# A minibinder against prophage minor tail protein Z

The target was the prophage minor tail protein Z (GPZ) of Anaerotruncus colihominis, or possibly one domain of it. Its site comprised an exposed strand edge, neighboring loops and several helices. The starting binder, 72 residues long, met these with two strands and two helices.

Target sequence: MSSKTIKMQIRSYRKLIGDLRAIDERTAKAIKATVKDIKARAPSWISKAVVGVYNINKSEVTPASSSARRPQKKAASVRVSGETIDSIAITYMGRRLTPTHFDMKPKQRPWRSTKDERGRTVKRAKPYTVTAEIKGQRKGLGADVFLASSKGTGEIPFQRIGSGRTPIKAIKTLSVPQMLKNVQVEETIQGKLNEGLEERFNHHMSRQLGINIK

Starting binder: EDFYELEHEDEEFYAEDEDGKRGKYFSYTIRLKFDSKSLKLLMLRQYKKALENGSISEEQYLEAKARIEASQ

Here is the predicted structure of the unmutated complex.
Amino acid sequence: MSSKTIKMQIRSYRKLIGDLRAIDERTAKAIKATVKDIKARAPSWISKAVVGVYNINKSEVTPASSSARRPQKKAASVRVSGETIDSIAITYMGRRLTPTHFDMKPKQRPWRSTKDERGRTVKRAKPYTVTAEIKGQRKGLGADVFLASSKGTGEIPFQRIGSGRTPIKAIKTLSVPQMLKNVQVEETIQGKLNEGLEERFNHHMSRQLGINIK
Amino acid sequence: EDFYELEHEDEEFYAEDEDGKRGKYFSYTIRLKFDSKSLKLLMLRQYKKALENGSISEEQYLEAKARIEASQ
Repeated sequence: MSSKTIKMQIRSYRKLIGDLRAIDERTAKAIKATVKDIKARAPSWISKAVVGVYNINKSEVTPASSSARRPQKKAASVRVSGETIDSIAITYMGRRLTPTHFDMKPKQRPWRSTKDERGRTVKRAKPYTVTAEIKGQRKGLGADVFLASSKGTGEIPFQRIGSGRTPIKAIKTLSVPQMLKNVQVEETIQGKLNEGLEERFNHHMSRQLGINIK
Repeated sequence: EDFYELEHEDEEFYAEDEDGKRGKYFSYTIRLKFDSKSLKLLMLRQYKKALENGSISEEQYLEAKARIEASQ
């Protein structure tokens, strides 16, 4: 074998190895970009899954991302972690919500203006029943449930414990984390995560390998 | 086909909020488990498309396939 033939074979081998290393680097870039996209998009997909089952505003289930372990004033928070395609984790944290988050009616104690014996305008209570629609069907919260102000600008539902006027307790429903346990929510999340993975990976690989994106 | 398997973990705990008020909280973690077989499948599909499109040679494809199949 001539010296020129040996040099040509070495050059071809070095080019092949160089080309394959470039392809490996492009694949790694595509995987990294896919992980980034899944992490950025997953909270929105989860919020869509939740509001498809629960009658709650999407904004209440898509809080700003937080790395803090200490609970915040917001009803829920989300943390997304993991730097590899097999290590992504999404953590929701929150407290139980009052029925006010689920289209509670009435929103405040109803009243009407009437006249007293001297013709002066006075407010009188109107009868009411507190209802909410947590999932697909409006339900009453109980015959003994009443609205009262709490530390804020809004009225929330309370229930008396025992037979007296006090003690009372605020009515609580479920938390955003508990909504995520719903089987239909989980199935929707599973489907969207798989569709999103395939779509985003195909997108990033096609760009890295120089093929048409469909 | 499902590439992710979802694992779930929940927790209940007491904590203080930003104002120092204690309350009961819930957490729920969704872990995306994605095995190496699923990644290899997606990669091979894309390299096959690149071969069919003419973006890589058959030699490049066969070597990439061999490395993907040999990897852990």

All structures were computed, and every effect on binding was a judgment drawn from a modelled interface, not a measurement. Each candidate carried several binder edits, chosen by a script, and was compared with the incumbent, the best design up to that point.

## The first strand and first helix

When introduced into the starting binder, Y4N/E16R/K33F was predicted to impair binding. Y4, on the first strand, had lain against target I85, L193 and L197 and hydrogen-bonded to the I85 backbone. Asparagine kept the main-chain bonds to target Q190 and N194 but otherwise reached only L197, probably leaving a hydrophobic patch underfilled. Binder R16 and F33 made little or no contact.

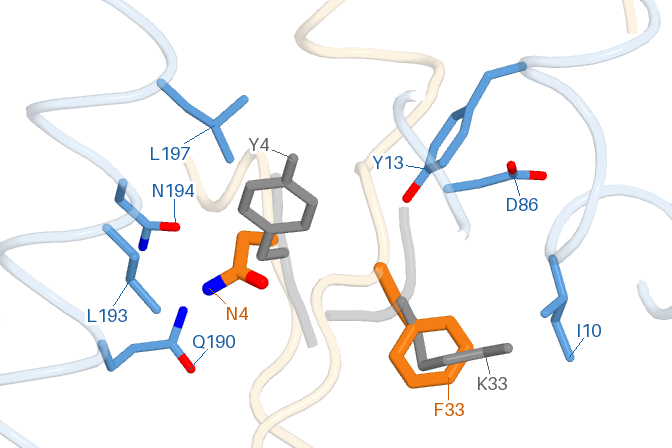
Y4N and K33F near target Y13, D86, L193 and L197, with old side chains gray, new ones orange and target residues blue. In every panel, a dashed line is a polar contact in that particular model; a bond that most other predictions lack is treated as absent in the text.

With Y25W/S36K/Q46N, predicted binding improved, and this candidate became the incumbent. In the first helix, the shorter N46 kept the hydrogen bond to target N202 and contact with M205 but gave up the bond to S206. W25 stayed against target G94 and R95 while leaving P71, and K36 made no lasting contact. These contacts did not explain the gain.

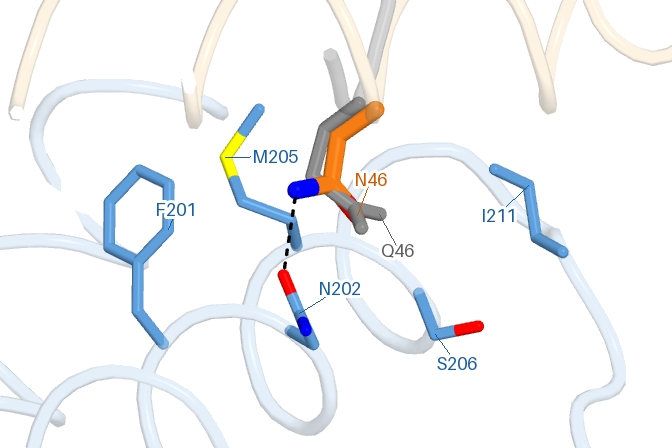
Q46N among target F201, N202, M205 and S206.

For Y4S/Y47F/K49V, the computed verdict was a large loss. S4 hydrogen-bonded to target N194 but no longer covered L193 and L197. F47 retained its hydrophobic neighbors but lacked the hydroxyl that had bonded to target T27, while V49 touched target I211 and I213. Either lost tyrosine could have contributed.

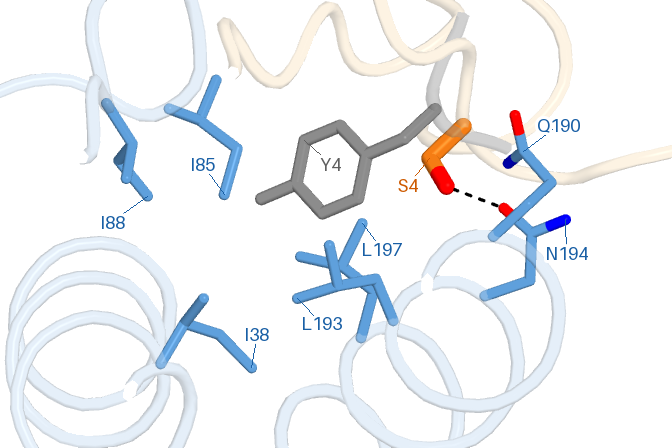
Y4S near target I85, L193, N194 and L197.

## The second strand and the helix beside it

Introducing F3Y/L32F/Y47F was expected to weaken binding. Y3 added a hydrogen bond to target E198, and F32, on the second strand, extended its reach to target I38, A42 and I90. F47 again forfeited the bond to target T27, a plausible cost that the extra contacts did not appear to repay.

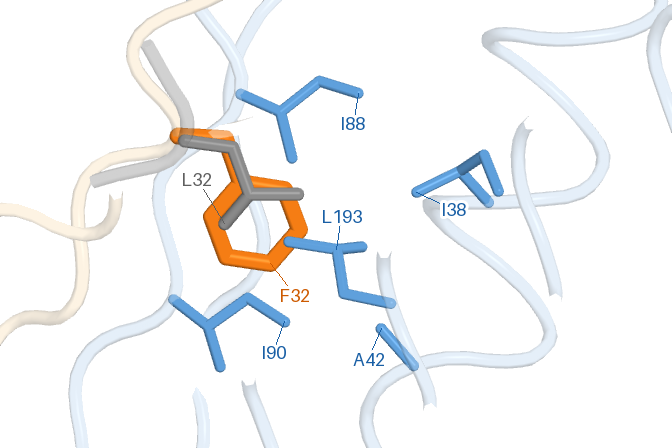
L32F among target I38, A42, I88, I90 and L193.

When S27K/L42E/A50V entered the incumbent, predicted binding fell. Helical L42 had rested against target F201; glutamate still did, but brought a negative charge close to target E198, a likely repulsion. K27 traded target M93 for T91, and V50 kept alanine's partners, target L209 and I211.

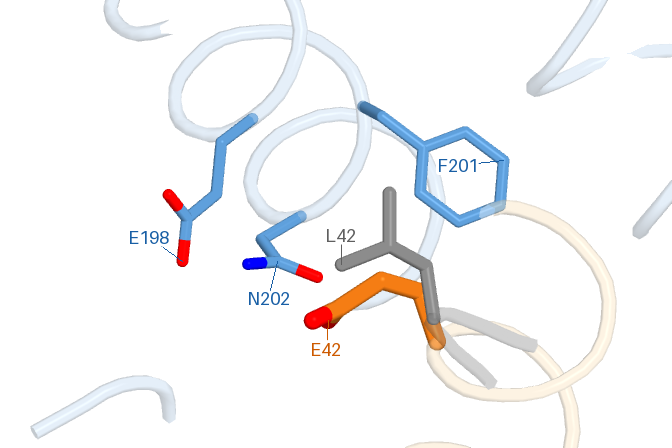
L42E beside target E198, F201 and N202.

F26S/L42V/A50I gave a large predicted loss. The F26 ring had lain against target R96, S175, P177 and Q178, whereas serine preserved only the backbone pairing with G94. V42 still met target F201, and I50 exchanged target I211 for I23. Removing the ring was a likely cause, though the β-branched replacements may also have suited the helix poorly.

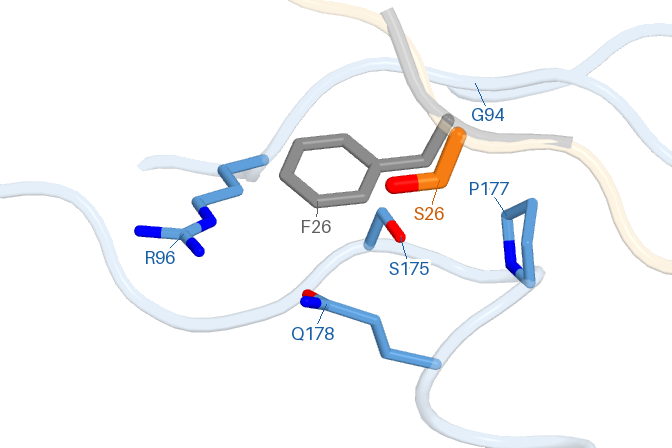
F26S near target G94, R96, S175, P177 and Q178.

## The surface around target E186 and L193

In the model, Y4T/L6W/N46S impaired binding. L6, on the first strand, had sat against target I189, Q190 and L193; tryptophan met E186 and Q190 instead, leaving both hydrophobic partners. T4 lost target L193 and the bond to I85, and S46 lost its bond to target N202. Each edit thus surrendered something.

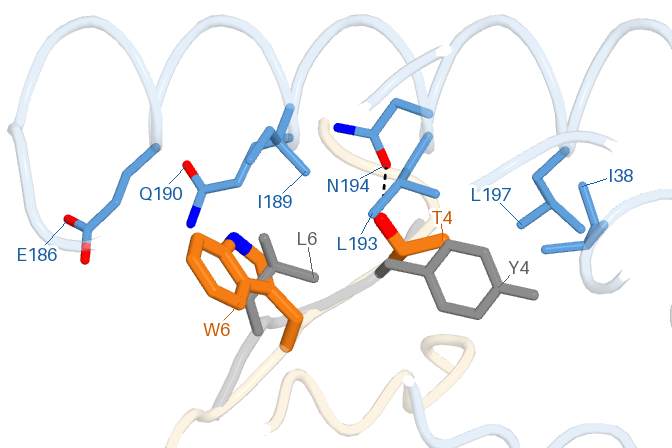
Y4T and L6W near target E186, I189, Q190, L193 and L197.

With L6F/S27Q/F34Y, predicted binding was weakened. F6 kept all of leucine's partners and added target E186, but neighboring binder Y4 lost target L193, perhaps through crowding. Q27 moved from target M93 to T91, and Y34, at the end of the second strand, lost target L197.

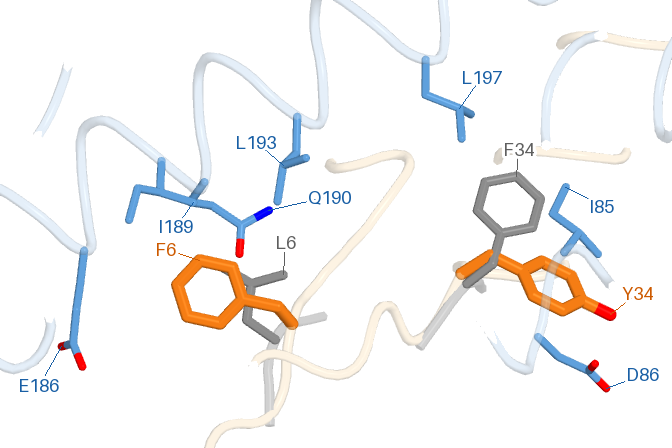
L6F and F34Y near target I85, D86, I189, L193 and L197.

The computed verdict on H8D/Y28F/R45K was a loss. D8 placed a carboxylate near target E186, while F28 kept its packing against target P177, L180 and K181 but could not hydrogen-bond to E186. K45 only grazed target E198, where arginine had formed a salt bridge. All three edits plausibly left a target glutamate less well complemented.

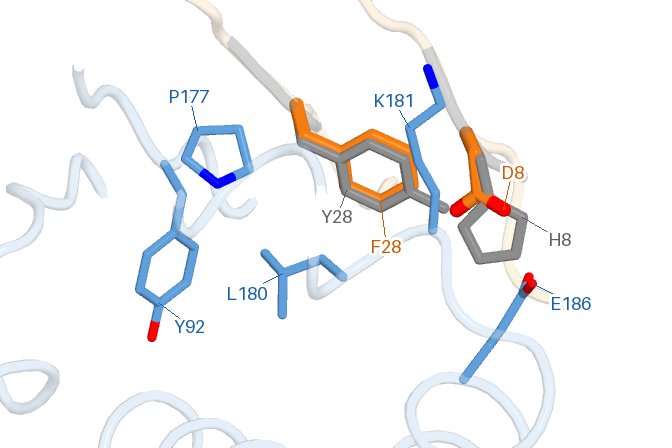
Y28F and H8D near target P177, L180, K181 and E186.

When introduced together, H8F/F26Y/F34L improved predicted binding and became part of the incumbent. F8 lay against target E186 as histidine had, and Y26 preserved phenylalanine's contacts around target P177. The smaller L34 left target I85 and L197 but formed a backbone hydrogen bond to D86, while binder Y4 gained contact with target I38 and I85. Repacking there may have helped, but no edit was isolated.

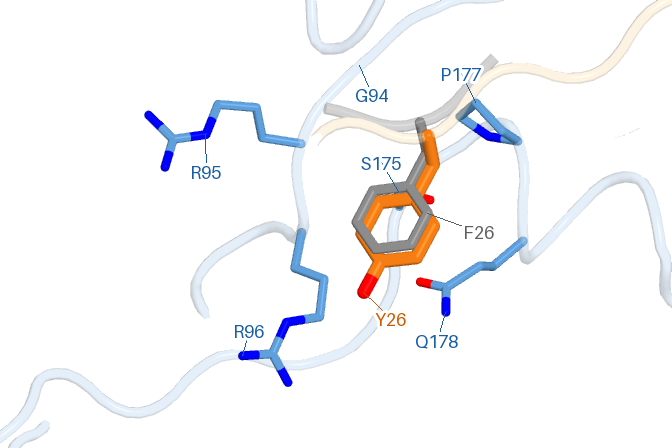
F26Y beside target G94, R96, S175, P177 and Q178.

## The binder's amino terminus and the long target helix

D2Y/F3Y/L39F left predicted binding essentially unchanged and was not retained. In the terminal loop, Y2 touched target Q190, and Y3 added a bond to target E198. Helical F39 kept target F201 and exchanged I85 for I31 and L197. These positions apparently accommodated aromatic side chains without net benefit.

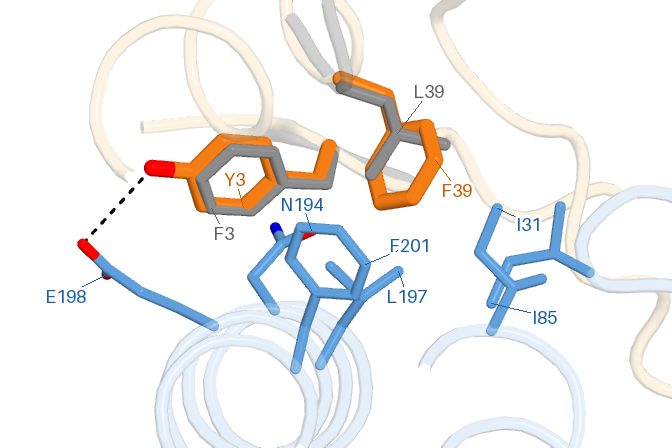
F3Y and L39F near target I31, L197, E198 and F201.

F3L/Y4L/K24L was computed to be neutral, so the incumbent stood. L3 reproduced phenylalanine's contacts, and L24 made a backbone bond to target R95. L4 lost target I38 and I85 but covered L193, N194 and L197. Set against the earlier polar replacements, this suggested that hydrophobic bulk mattered more at position 4 than the tyrosine hydroxyl.

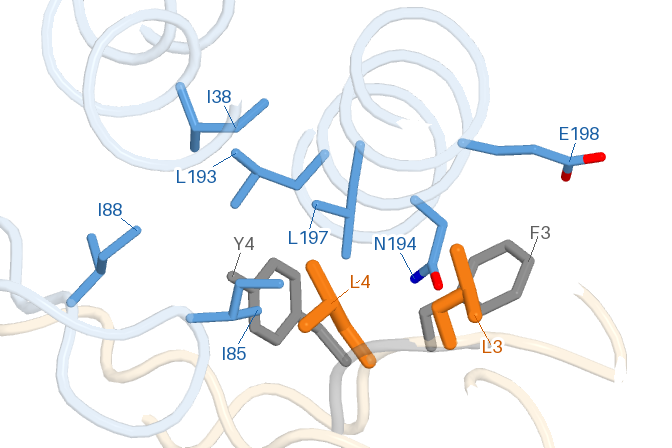
Y4L and F3L near target I85, L193, N194, L197 and E198.

Introducing L6S/R31K/A50P was predicted to impair binding severely. S6 hydrogen-bonded to target Q190 but abandoned I189 and L193. P50 lost target L209, and because proline lacks a backbone amide hydrogen, it may have distorted the first helix; nearby binder Y47, K49 and N53 also lost contacts. K31 remained as peripheral as arginine had been.

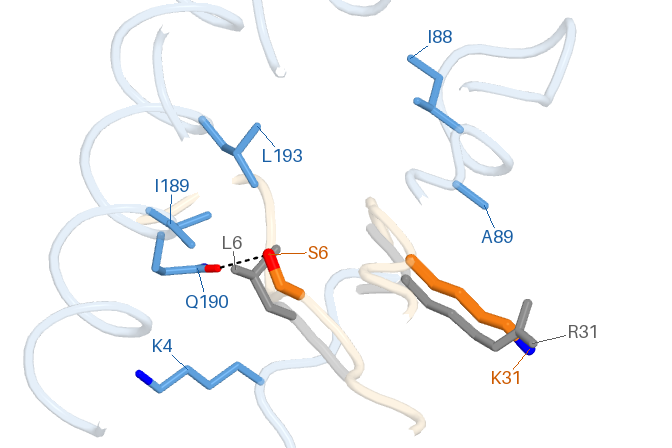
L6S and R31K near target I88, A89, I189, Q190 and L193.

With F3Y/G23R/E63K, expected binding hardly moved, and the incumbent was kept. Y3 again bonded to target E198 without evident reward. R23 touched target R95 despite their like charges, and K63, in the second helix, left target L20. These edges of the interface seemed tolerant.

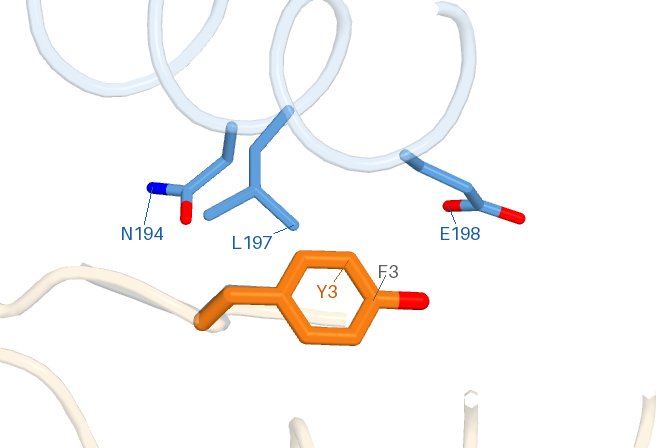
F3Y beside target N194, L197 and E198.

## The region between target I85 and F201

L34Y/L39V/E59Y drew a large predicted loss. L39 had spanned target I85 and F201, whereas valine held no contact, probably being too short. Y34 touched target I85 but lost the backbone bond to D86, and binder Y4 lost target I38. Y59 only brushed target L16.

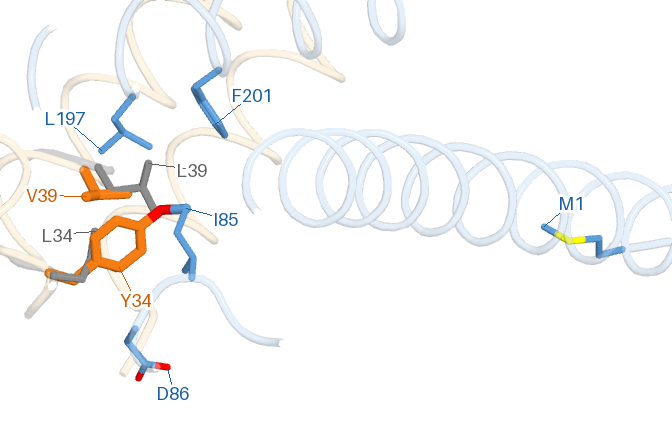
L34Y and L39V near target I85, D86, L197 and F201.

In the model, Y4H/L34V/L39F impaired binding, and the binder settled into a different position. H4 retained only its backbone bonds, V34 lost the bond to target D86, and F39 met target I31 and F201. Since L39F had appeared in a neutral candidate, the lost hydrophobic packing at position 4 or the change at 34 seemed likelier causes.

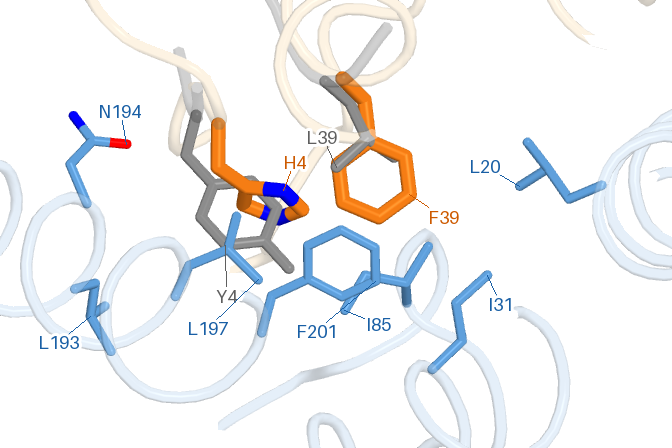
Y4H and L39F near target I31, I85, L193, L197 and F201.

## The second helix and the first strand

When E5D/R31H/R67L was introduced, predicted binding stayed about level, and the edits were not kept. L67 replaced a salt bridge to target D24 with contact against I23, suggesting that the bridge was dispensable or its loss offset. Binder positions 5 and 31 scarcely met the target before or after.

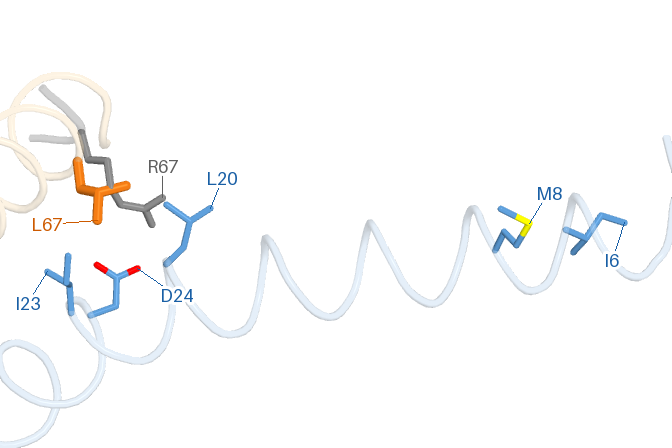
R67L near target L20, I23 and D24.

For F3E/L6N/F8W, the computed verdict was a large loss, with the binder displaced on its site. E3 lost phenylalanine's hold on target N194, L197 and E198, and N6 touched only target Q190. W8 reached target I189, but binder Y4 lost target I38 and I85. Polar side chains at 3 and 6 probably loosened the first strand from the target helix.

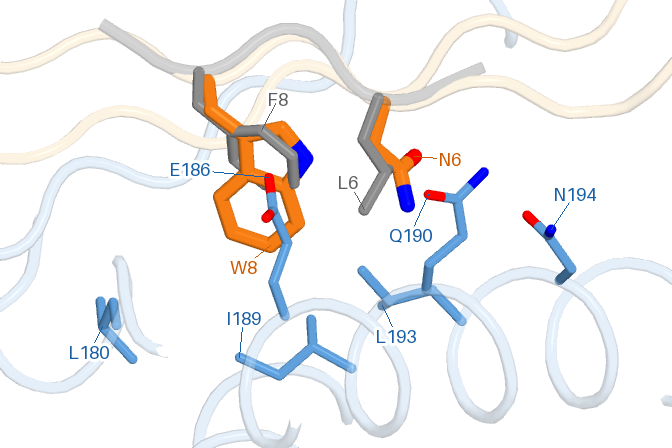
L6N and F8W near target E186, I189, Q190 and L193.

## What the site asks of a binder

The best design combined Y25W/S36K/Q46N with H8F/F26Y/F34L. Its modelled interface was confident, and it was predicted to bind better than the starting binder.

Final binder: EDFYELEFEDEEFYAEDEDGKRGKWYSYTIRLKLDKKSLKLLMLRNYKKALENGSISEEQYLEAKARIEASQ

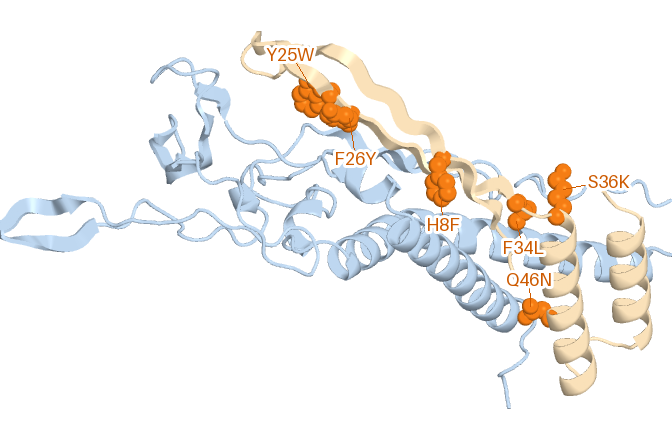
The final complex, with the target pale blue, the binder pale orange and side chains that differ from the start as orange spheres.

The predictions favored a strand pairing flanked by hydrophobic packing. Binder residues 26, 28, 30 and 32 paired through their backbones with target G94, Y92, I90 and I88, with an aromatic ring at 26 against target P177. Along target I189, L193 and L197, the preference was for large hydrophobic residues at binder positions 3 and 4 and leucine at 6. The best design also had F8 against target E186 and L34 beside target D86.

In the first helix, the predictions favored leucine or phenylalanine at 39 and leucine at 42 against target F201, an amide at 46 for target N202, and alanine at 50 against target L209. Binder Y28 and Y47 were best left with their hydroxyls, which bonded to target E186 and T27.

Candidates fared worse with polar replacements at 4, 6 or 26, acidic side chains near target E186 or E198, aromatics at 6, valine at 39, or larger residues or proline at 50. Because edits always came in groups, these preferences remained inferences, strongest where a pattern recurred.